Researcher: The target is the cell fate regulator YlbF, of the YheA/YmcA/DUF963 family, from Eubacteriales: MAKIDAALDLCVELGKILSETEEFQKMKEAEANLLHGEEARALVEGLQALQMEIQKKKLAGLQLTEEDKKRMQETEAKALANPLVKASFEAHEKFQGVMSLVSTKIREGINSNSQQMPTDEEEEEDLN

The starting nanobody, numbered sequentially along its chain, is: QVQLQESGGGLVQAGGSLRLSCKASGIFFFHYQTTWYRQAPGKERELVALITRFDTTDTVDSVKGRFTISRDNVQNTVYLEMNNLKPEDTAVYYCNALALFSSSDYWGQGTQVTVSS

Here is the predicted structure of the unmutated complex.
Amino acid sequence: MAKIDAALDLCVELGKILSETEEFQKMKEAEANLLHGEEARALVEGLQALQMEIQKKKLAGLQLTEEDKKRMQETEAKALANPLVKASFEAHEKFQGVMSLVSTKIREGINSNSQQMPTDEEEEEDLN
Amino acid sequence: QVQLQESGGGLVQAGGSLRLSCKASGIFFFHYQTTWYRQAPGKERELVALITRFDTTDTVDSVKGRFTISRDNVQNTVYLEMNNLKPEDTAVYYCNALALFSSSDYWGQGTQVTVSS
Repeated sequence: MAKIDAALDLCVELGKILSETEEFQKMKEAEANLLHGEEARALVEGLQALQMEIQKKKLAGLQLTEEDKKRMQETEAKALANPLVKASFEAHEKFQGVMSLVSTKIREGINSNSQQMPTDEEEEEDLN
Repeated sequence: QVQLQESGGGLVQAGGSLRLSCKASGIFFFHYQTTWYRQAPGKERELVALITRFDTTDTVDSVKGRFTISRDNVQNTVYLEMNNLKPEDTAVYYCNALALFSSSDYWGQGTQVTVSS
């Protein structure tokens, strides 16, 4: 079995373990709660619509007005005041933190093996 | 580390179909608004289709009825189904994921679609 095949098999096993973490499960639960909350969904949909309006404006070469910036801030704050939206955002941020740690540990493993090659010491790739 | 990877482009004759895929790592598309853009040679990048985290979609008039955007949350992939392709659809197609609360977005590297007469 080639070394790359073994590494990919380990990645699948890692994914299984990650799916069982409290952080992943809380993220899935928060997503389900958000999807079934009509008010929370409407707040997120309103924010997404405003973000698209702003993005279209930027692509057309237009400058954002102070009113545009104020609308965005107010819409974001209103959405985050909803408990289901806040829970979804926080759970997502926490799981992204888990994935960042996973990436760090993968880099750590790569670096430990490069110390075993006295003529080739700098093979760092895919850094966060 | 967030990465978006487009695939499914290629050469197709007019009237044909292609399905583009954008697969994400480091994020879950469910938390992002995802947009397909395209850029033809010598032209500005333009919006083609979008999908919100709640599966509300929109497409630009020039492709309405021909292109469909969708998302598969299990595969963490967003698709663009392109039917009845025309030479005017020739472009590099890009996937973009826009975060809700940081104004940050992520871009893929693009996939070439070429429609010949």

Modeller: Every structure and every effect on binding here is computed, not measured.

Researcher: The first mutant changes the binder's Phe30 to Met in CDR1 and Phe101 to Leu in CDR3. Phe30 lies against target Glu31, and Phe101 among target Leu47, Glu76, Ala79, Leu80, Val85 and Phe89. What happens?

Modeller: The pair is expected to hurt, so the starting design remains our template. No reliable placement emerges, and the cost cannot be assigned to either lost ring.

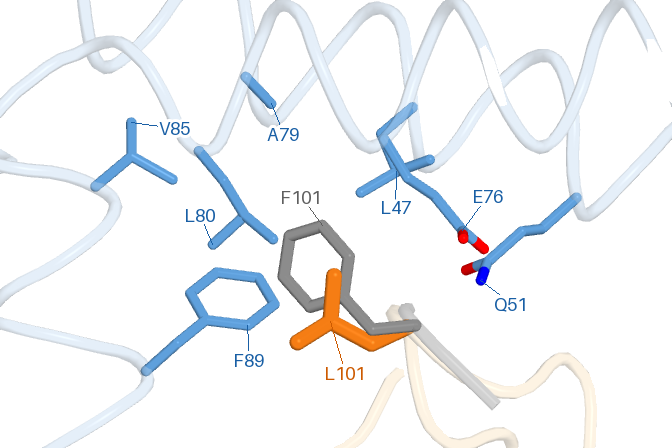
Phe101 to Leu is shown near target Leu47, Leu80 and Phe89, with the old side chain gray, the new one orange and target residues blue. The close-ups each come from a single predicted structure, whose polar contacts are dashed; the discussion ignores those that don't recur across predictions.

Researcher: What about Thr52 to Ser in CDR2 with Leu100 to Phe in CDR3? Thr52 touches target Gln48, while Leu100 meets target Val44, Leu47 and Gln48 and makes a backbone hydrogen bond to Gln51.

Modeller: They are predicted to destabilize the complex, leaving its geometry uncertain. A phenyl ring may be too bulky for the leucine's place, though threonine's lost methyl could also matter.

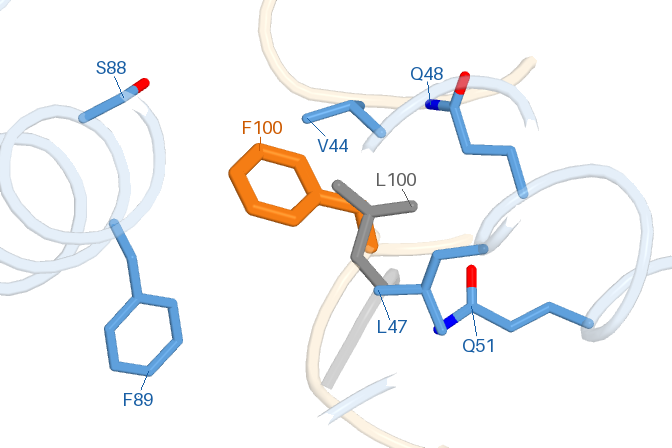
Leu100 to Phe is shown with target Val44, Leu47, Gln48 and Gln51.

Researcher: In CDR2, Arg53 forms a salt bridge with target Glu31, and Phe54 rests on target Leu34, Leu35, Arg41, Val44 and Glu45. How do Arg53 to Gln and Phe54 to Gly fare?

Modeller: This mutant is expected to hurt. Its contacts are unresolved, but glycine has no side chain to cover that largely nonpolar patch, a plausible cost.

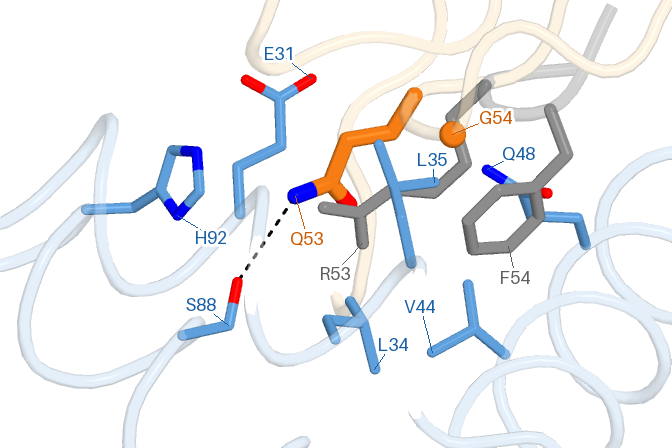
Phe54 to Gly and Arg53 to Gln appear beside target Glu31, Leu34, Leu35 and Val44.

Researcher: And Arg53 to His alone, at that same salt bridge?

Modeller: Predicted stability is about unchanged, and the template stays. His53 gives up the bridge for a backbone hydrogen bond to target Gln48, and binder His31 gains a hydrogen bond to target Ser88. The bridge seems replaceable.

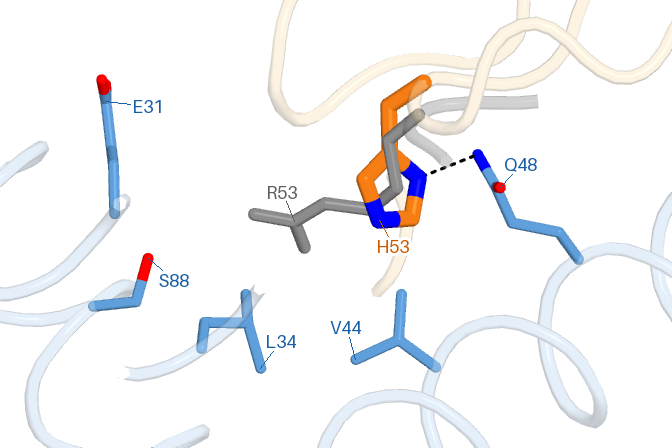
Arg53 to His is drawn with target Glu31, Gln48 and Ser88.

Researcher: Next come Thr34 to Met in CDR1 and Leu50 to Tyr in CDR2. Thr34 has no consistent target contact, and Leu50 touches target Met52.

Modeller: Together they are predicted to stabilize the complex, and both enter the template. Neither new side chain holds a lasting contact here, and binder Arg53 loses its salt bridge, so the contacts don't explain the gain.

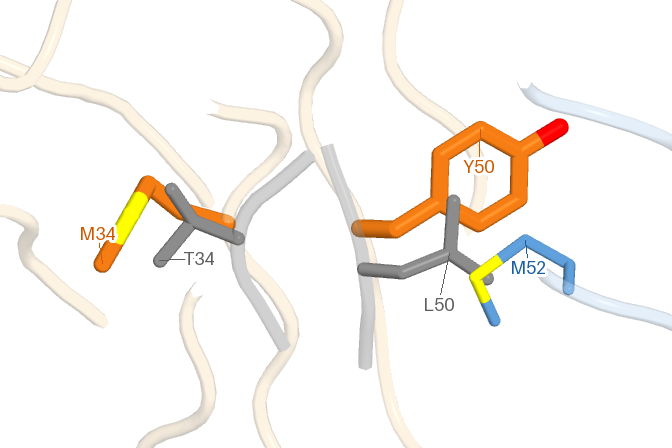
Leu50 to Tyr and Thr34 to Met are shown with target Met52.

Researcher: On that template, what of Phe30 to His with Ser102 to Leu in CDR3? Phe30 still meets target Glu31, and Ser102 just grazes target Gln51.

Modeller: That is expected to hurt. His30 keeps the Glu31 contact, but Leu102 finds no regular partner. Binder Thr52 loses target Gln48, and binder Ala99 loses its backbone bond to target Gln51, suggesting that the loops sit less snugly.

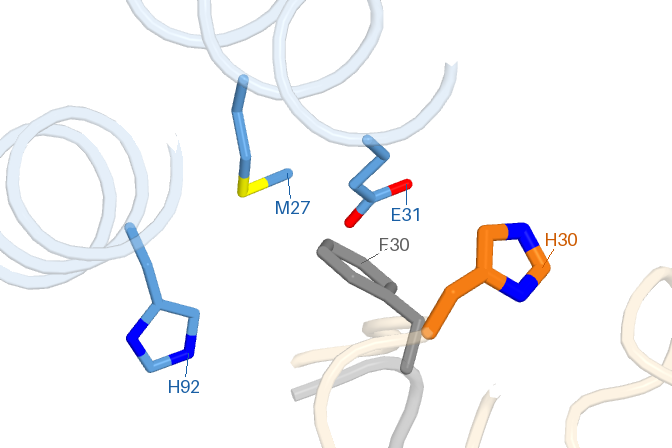
Phe30 to His appears near target Met27, Glu31 and His92.

Researcher: Consider Phe54 to Leu with Leu100 to Glu. Phe54 covers the patch around target Leu35, and Leu100 lies against target Val44, Leu47 and Gln48.

Modeller: The combination is predicted to destabilize the complex, with no dependable arrangement to inspect. Burying a carboxylate among nonpolar groups is probably costly, and leucine may cover less than the ring does.

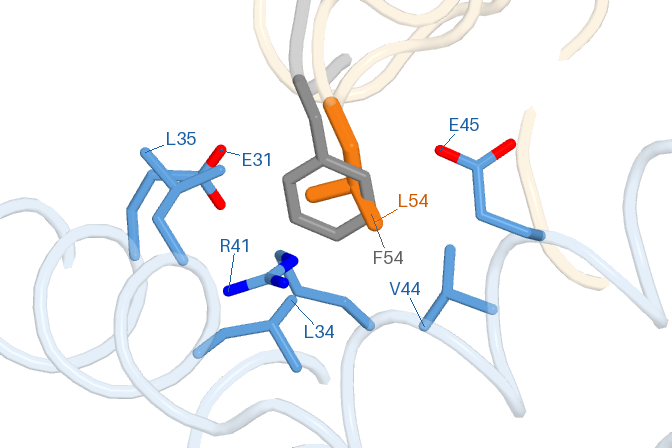
Phe54 to Leu is shown among target Leu34, Leu35, Arg41 and Val44.

Researcher: What about Ala99 to Gln and Phe101 to Arg, both in CDR3? Ala99 has the backbone bond to target Gln51, and Phe101 occupies the site around target Leu80 and Phe89.

Modeller: These are expected to hurt. The binder's position is unclear, so crowding by the larger side chain at 99 is only a possibility.

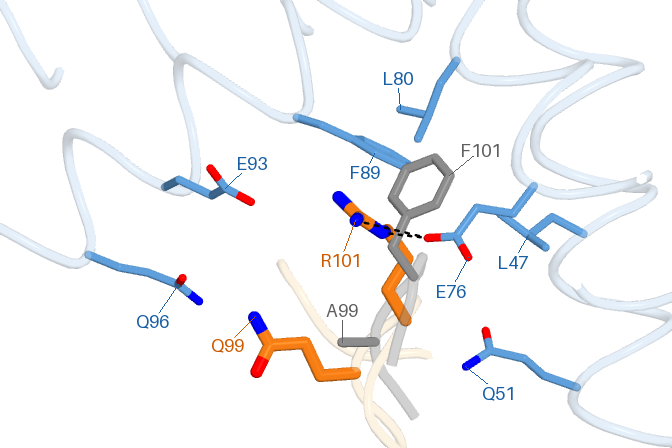
Phe101 to Arg and Ala99 to Gln are drawn with target Gln51, Glu76, Leu80 and Phe89.

Researcher: And Ala99 to Ser, at that Gln51 contact, with Ser103 to Gly? Ser103, also in CDR3, only brushes target Lys58.

Modeller: This pair is also predicted to destabilize the complex, and gives no trustworthy contacts. Glycine might loosen the loop, or position 99 might resist even an added hydroxyl.

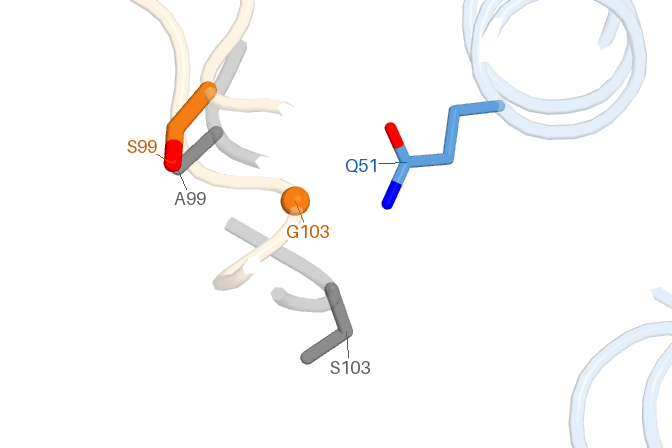
Ala99 to Ser and Ser103 to Gly appear with target Gln51.

Researcher: Another mutant combines Phe54 to Gln with Asp105 to His. Phe54 sits on its patch by target Leu35, and Asp105 in CDR3 hydrogen bonds to target Gln55.

Modeller: It is expected to hurt badly. No clear binding mode appears, but a polar amide probably suits that patch poorly, and histidine may disrupt the Gln55 bond.

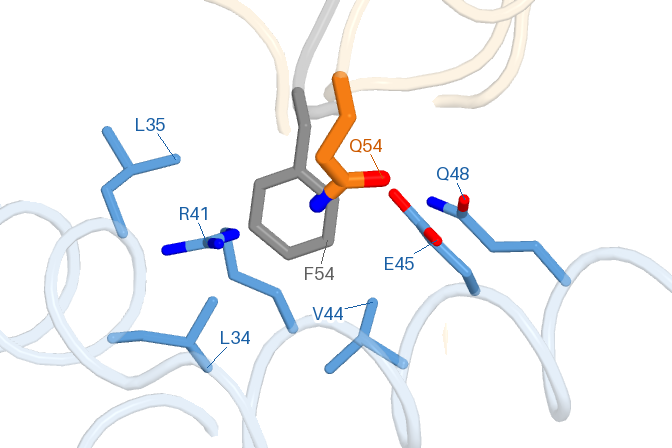
Phe54 to Gln is shown beside target Leu34, Leu35, Val44 and Glu45.

Researcher: How about Thr56 to Pro in CDR2 with Ala99 to Tyr? Thr56 hardly reaches target Glu45, and Ala99 bonds through the backbone to target Gln51.

Modeller: They are predicted to destabilize the complex, with the docking left in doubt. Proline could distort CDR2, and tyrosine could overfill the alanine's space.

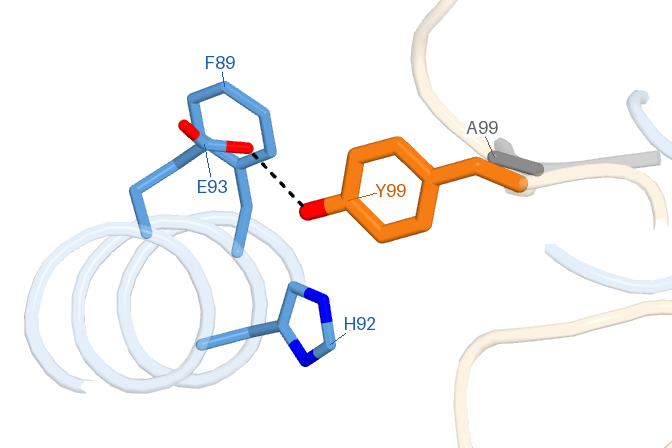
Ala99 to Tyr is drawn near target Phe89, His92 and Glu93.

Researcher: In the current template, Arg53 touches target Val44 and hydrogen bonds to target Ser88. What does Arg53 to Met do?

Modeller: It is expected to help greatly, and joins the template. Met53 nestles against target Leu34 and Val44, with a backbone hydrogen bond to Gln48. Binder Phe30 now reaches target Leu35, and binder His31 touches and hydrogen bonds to target Ser88, although binder Thr52 leaves Gln48. Histidine at 53 brings similar hydrogen bonds to the earlier template without a gain, so methionine's flexible, nonpolar side chain is the likelier reason.

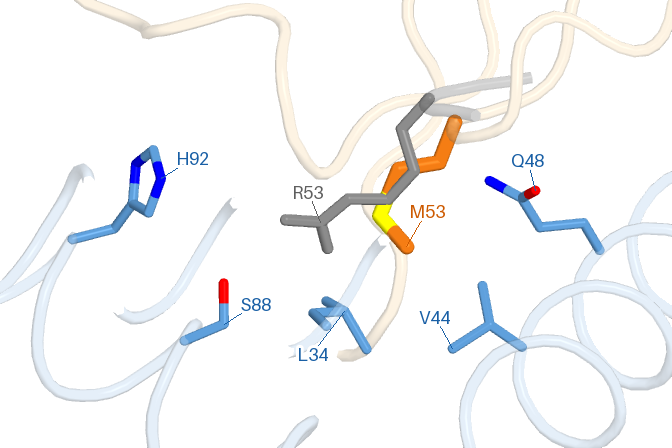
Arg53 to Met is shown with target Leu34, Val44, Gln48 and Ser88.

Researcher: Then take Phe101 to Lys with Asp105 to Glu. Phe101 contacts target Leu47, Glu76, Ala79, Leu80, Val85 and Phe89, while Asp105 now only skims target Gln55.

Modeller: The pair is predicted to stabilize the complex substantially, and both are carried forward. Lys101 lies against target Leu80 and Phe89, and Glu105 hydrogen bonds to Gln55. New hydrogen bonds also link binder Gln33 to the backbone of target Gln48, the backbone of binder Ser102 to target Glu76, and binder Ser103 to target Gln51. Glutamate's extra reach and lysine's slender chain may let CDR3 settle better, but neither replacement can take the credit alone.

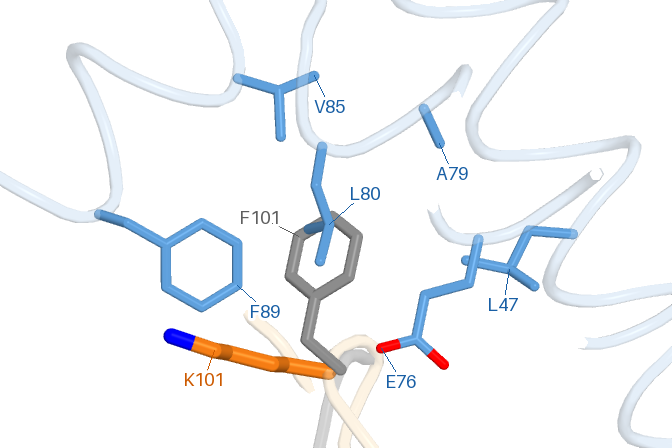
Phe101 to Lys appears among target Leu47, Glu76, Leu80 and Phe89.

Researcher: What about Gln33 to Leu in CDR1? Gln33 rests on target Gln48 and bonds to its backbone.

Modeller: It is expected to make little difference, so the template keeps glutamine. Leu33 touches target Gln48 and Met52, perhaps offsetting the lost bond. Binder Phe30 also loses target His92, and binder Leu100 loses its backbone bond to target Gln51.

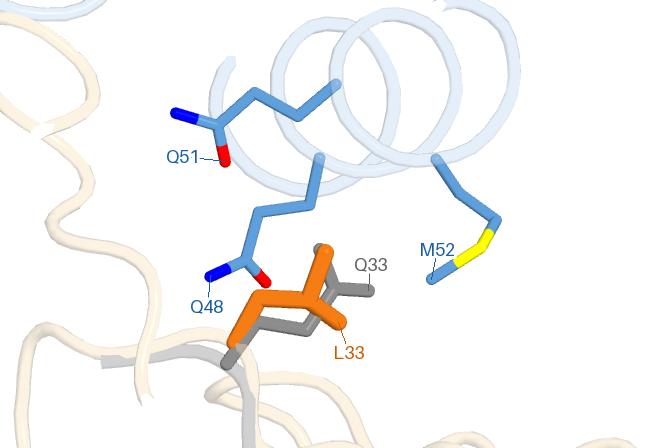
Gln33 to Leu is drawn with target Gln48, Gln51 and Met52.

Researcher: And Lys101 to Val, where the lysine meets target Leu80 and Phe89?

Modeller: Valine is predicted to destabilize the complex. It keeps those neighbours and adds target Glu76, but the hydrogen bonds from binder Gln33 and Ser103 disappear, and binder Phe54 loses target Glu45. A short, branched side chain may support the surrounding network less well.

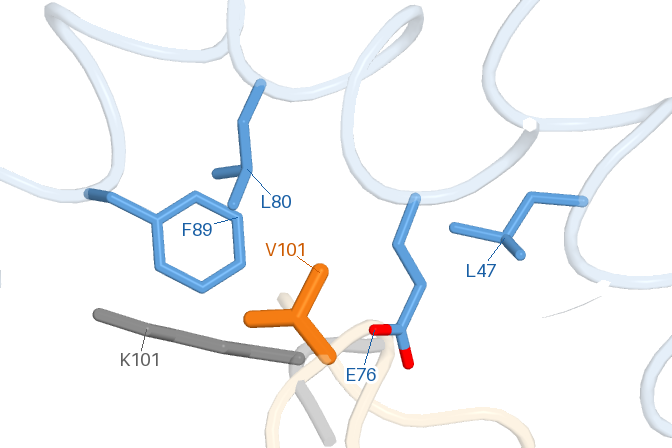
Lys101 to Val is shown near target Glu76, Leu80 and Phe89.

Researcher: Which design comes out best overall?

Modeller: The one carrying Thr34 to Met, Leu50 to Tyr, Arg53 to Met, Phe101 to Lys and Asp105 to Glu. Its interface is confidently modelled, and its complex is predicted to be far more stable than the starting one: QVQLQESGGGLVQAGGSLRLSCKASGIFFFHYQMTWYRQAPGKERELVAYITMFDTTDTVDSVKGRFTISRDNVQNTVYLEMNNLKPEDTAVYYCNALALKSSSEYWGQGTQVTVSS

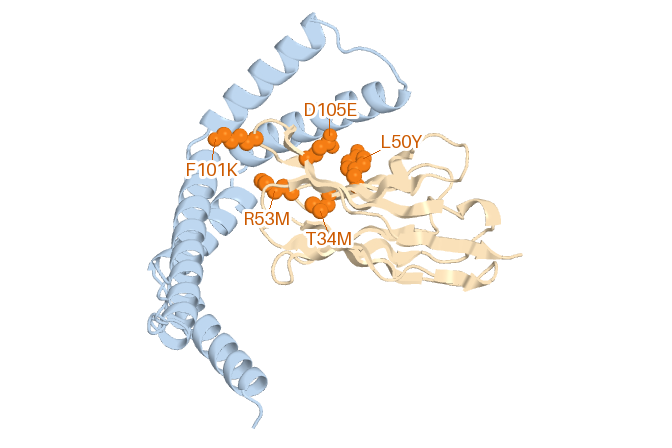
The whole final complex is shown with the target pale blue, the binder pale orange and the changed side chains as orange spheres.

Researcher: So what does this target want from a binder?

Modeller: The predictions favor nonpolar cover on its helices, supported by hydrogen bonds. Binder Met53 and Phe54 cover target Leu34, Leu35 and Val44, and binder Leu100 meets target Val44, Leu47 and Phe89. In CDR1, the rings of Phe28, Phe30 and His31 lie around target Phe95, His92 and Ser88. Binder Leu47 and Tyr50 meet target Met52, and binder Tyr37 meets target Leu59.

The target's Gln48, Gln51 and Gln55 take hydrogen bonds from the binder's backbone and from its Gln33, Ser103 and Glu105. At binder position 101, long, flexible lysine is favored over valine alongside Glu105, while a salt bridge to target Glu31 appears unnecessary.

The predictions discourage removing the ring at binder position 30 or 54, enlarging Ala99, or putting a ring or charge at 100, though each of those warnings rests on paired replacements.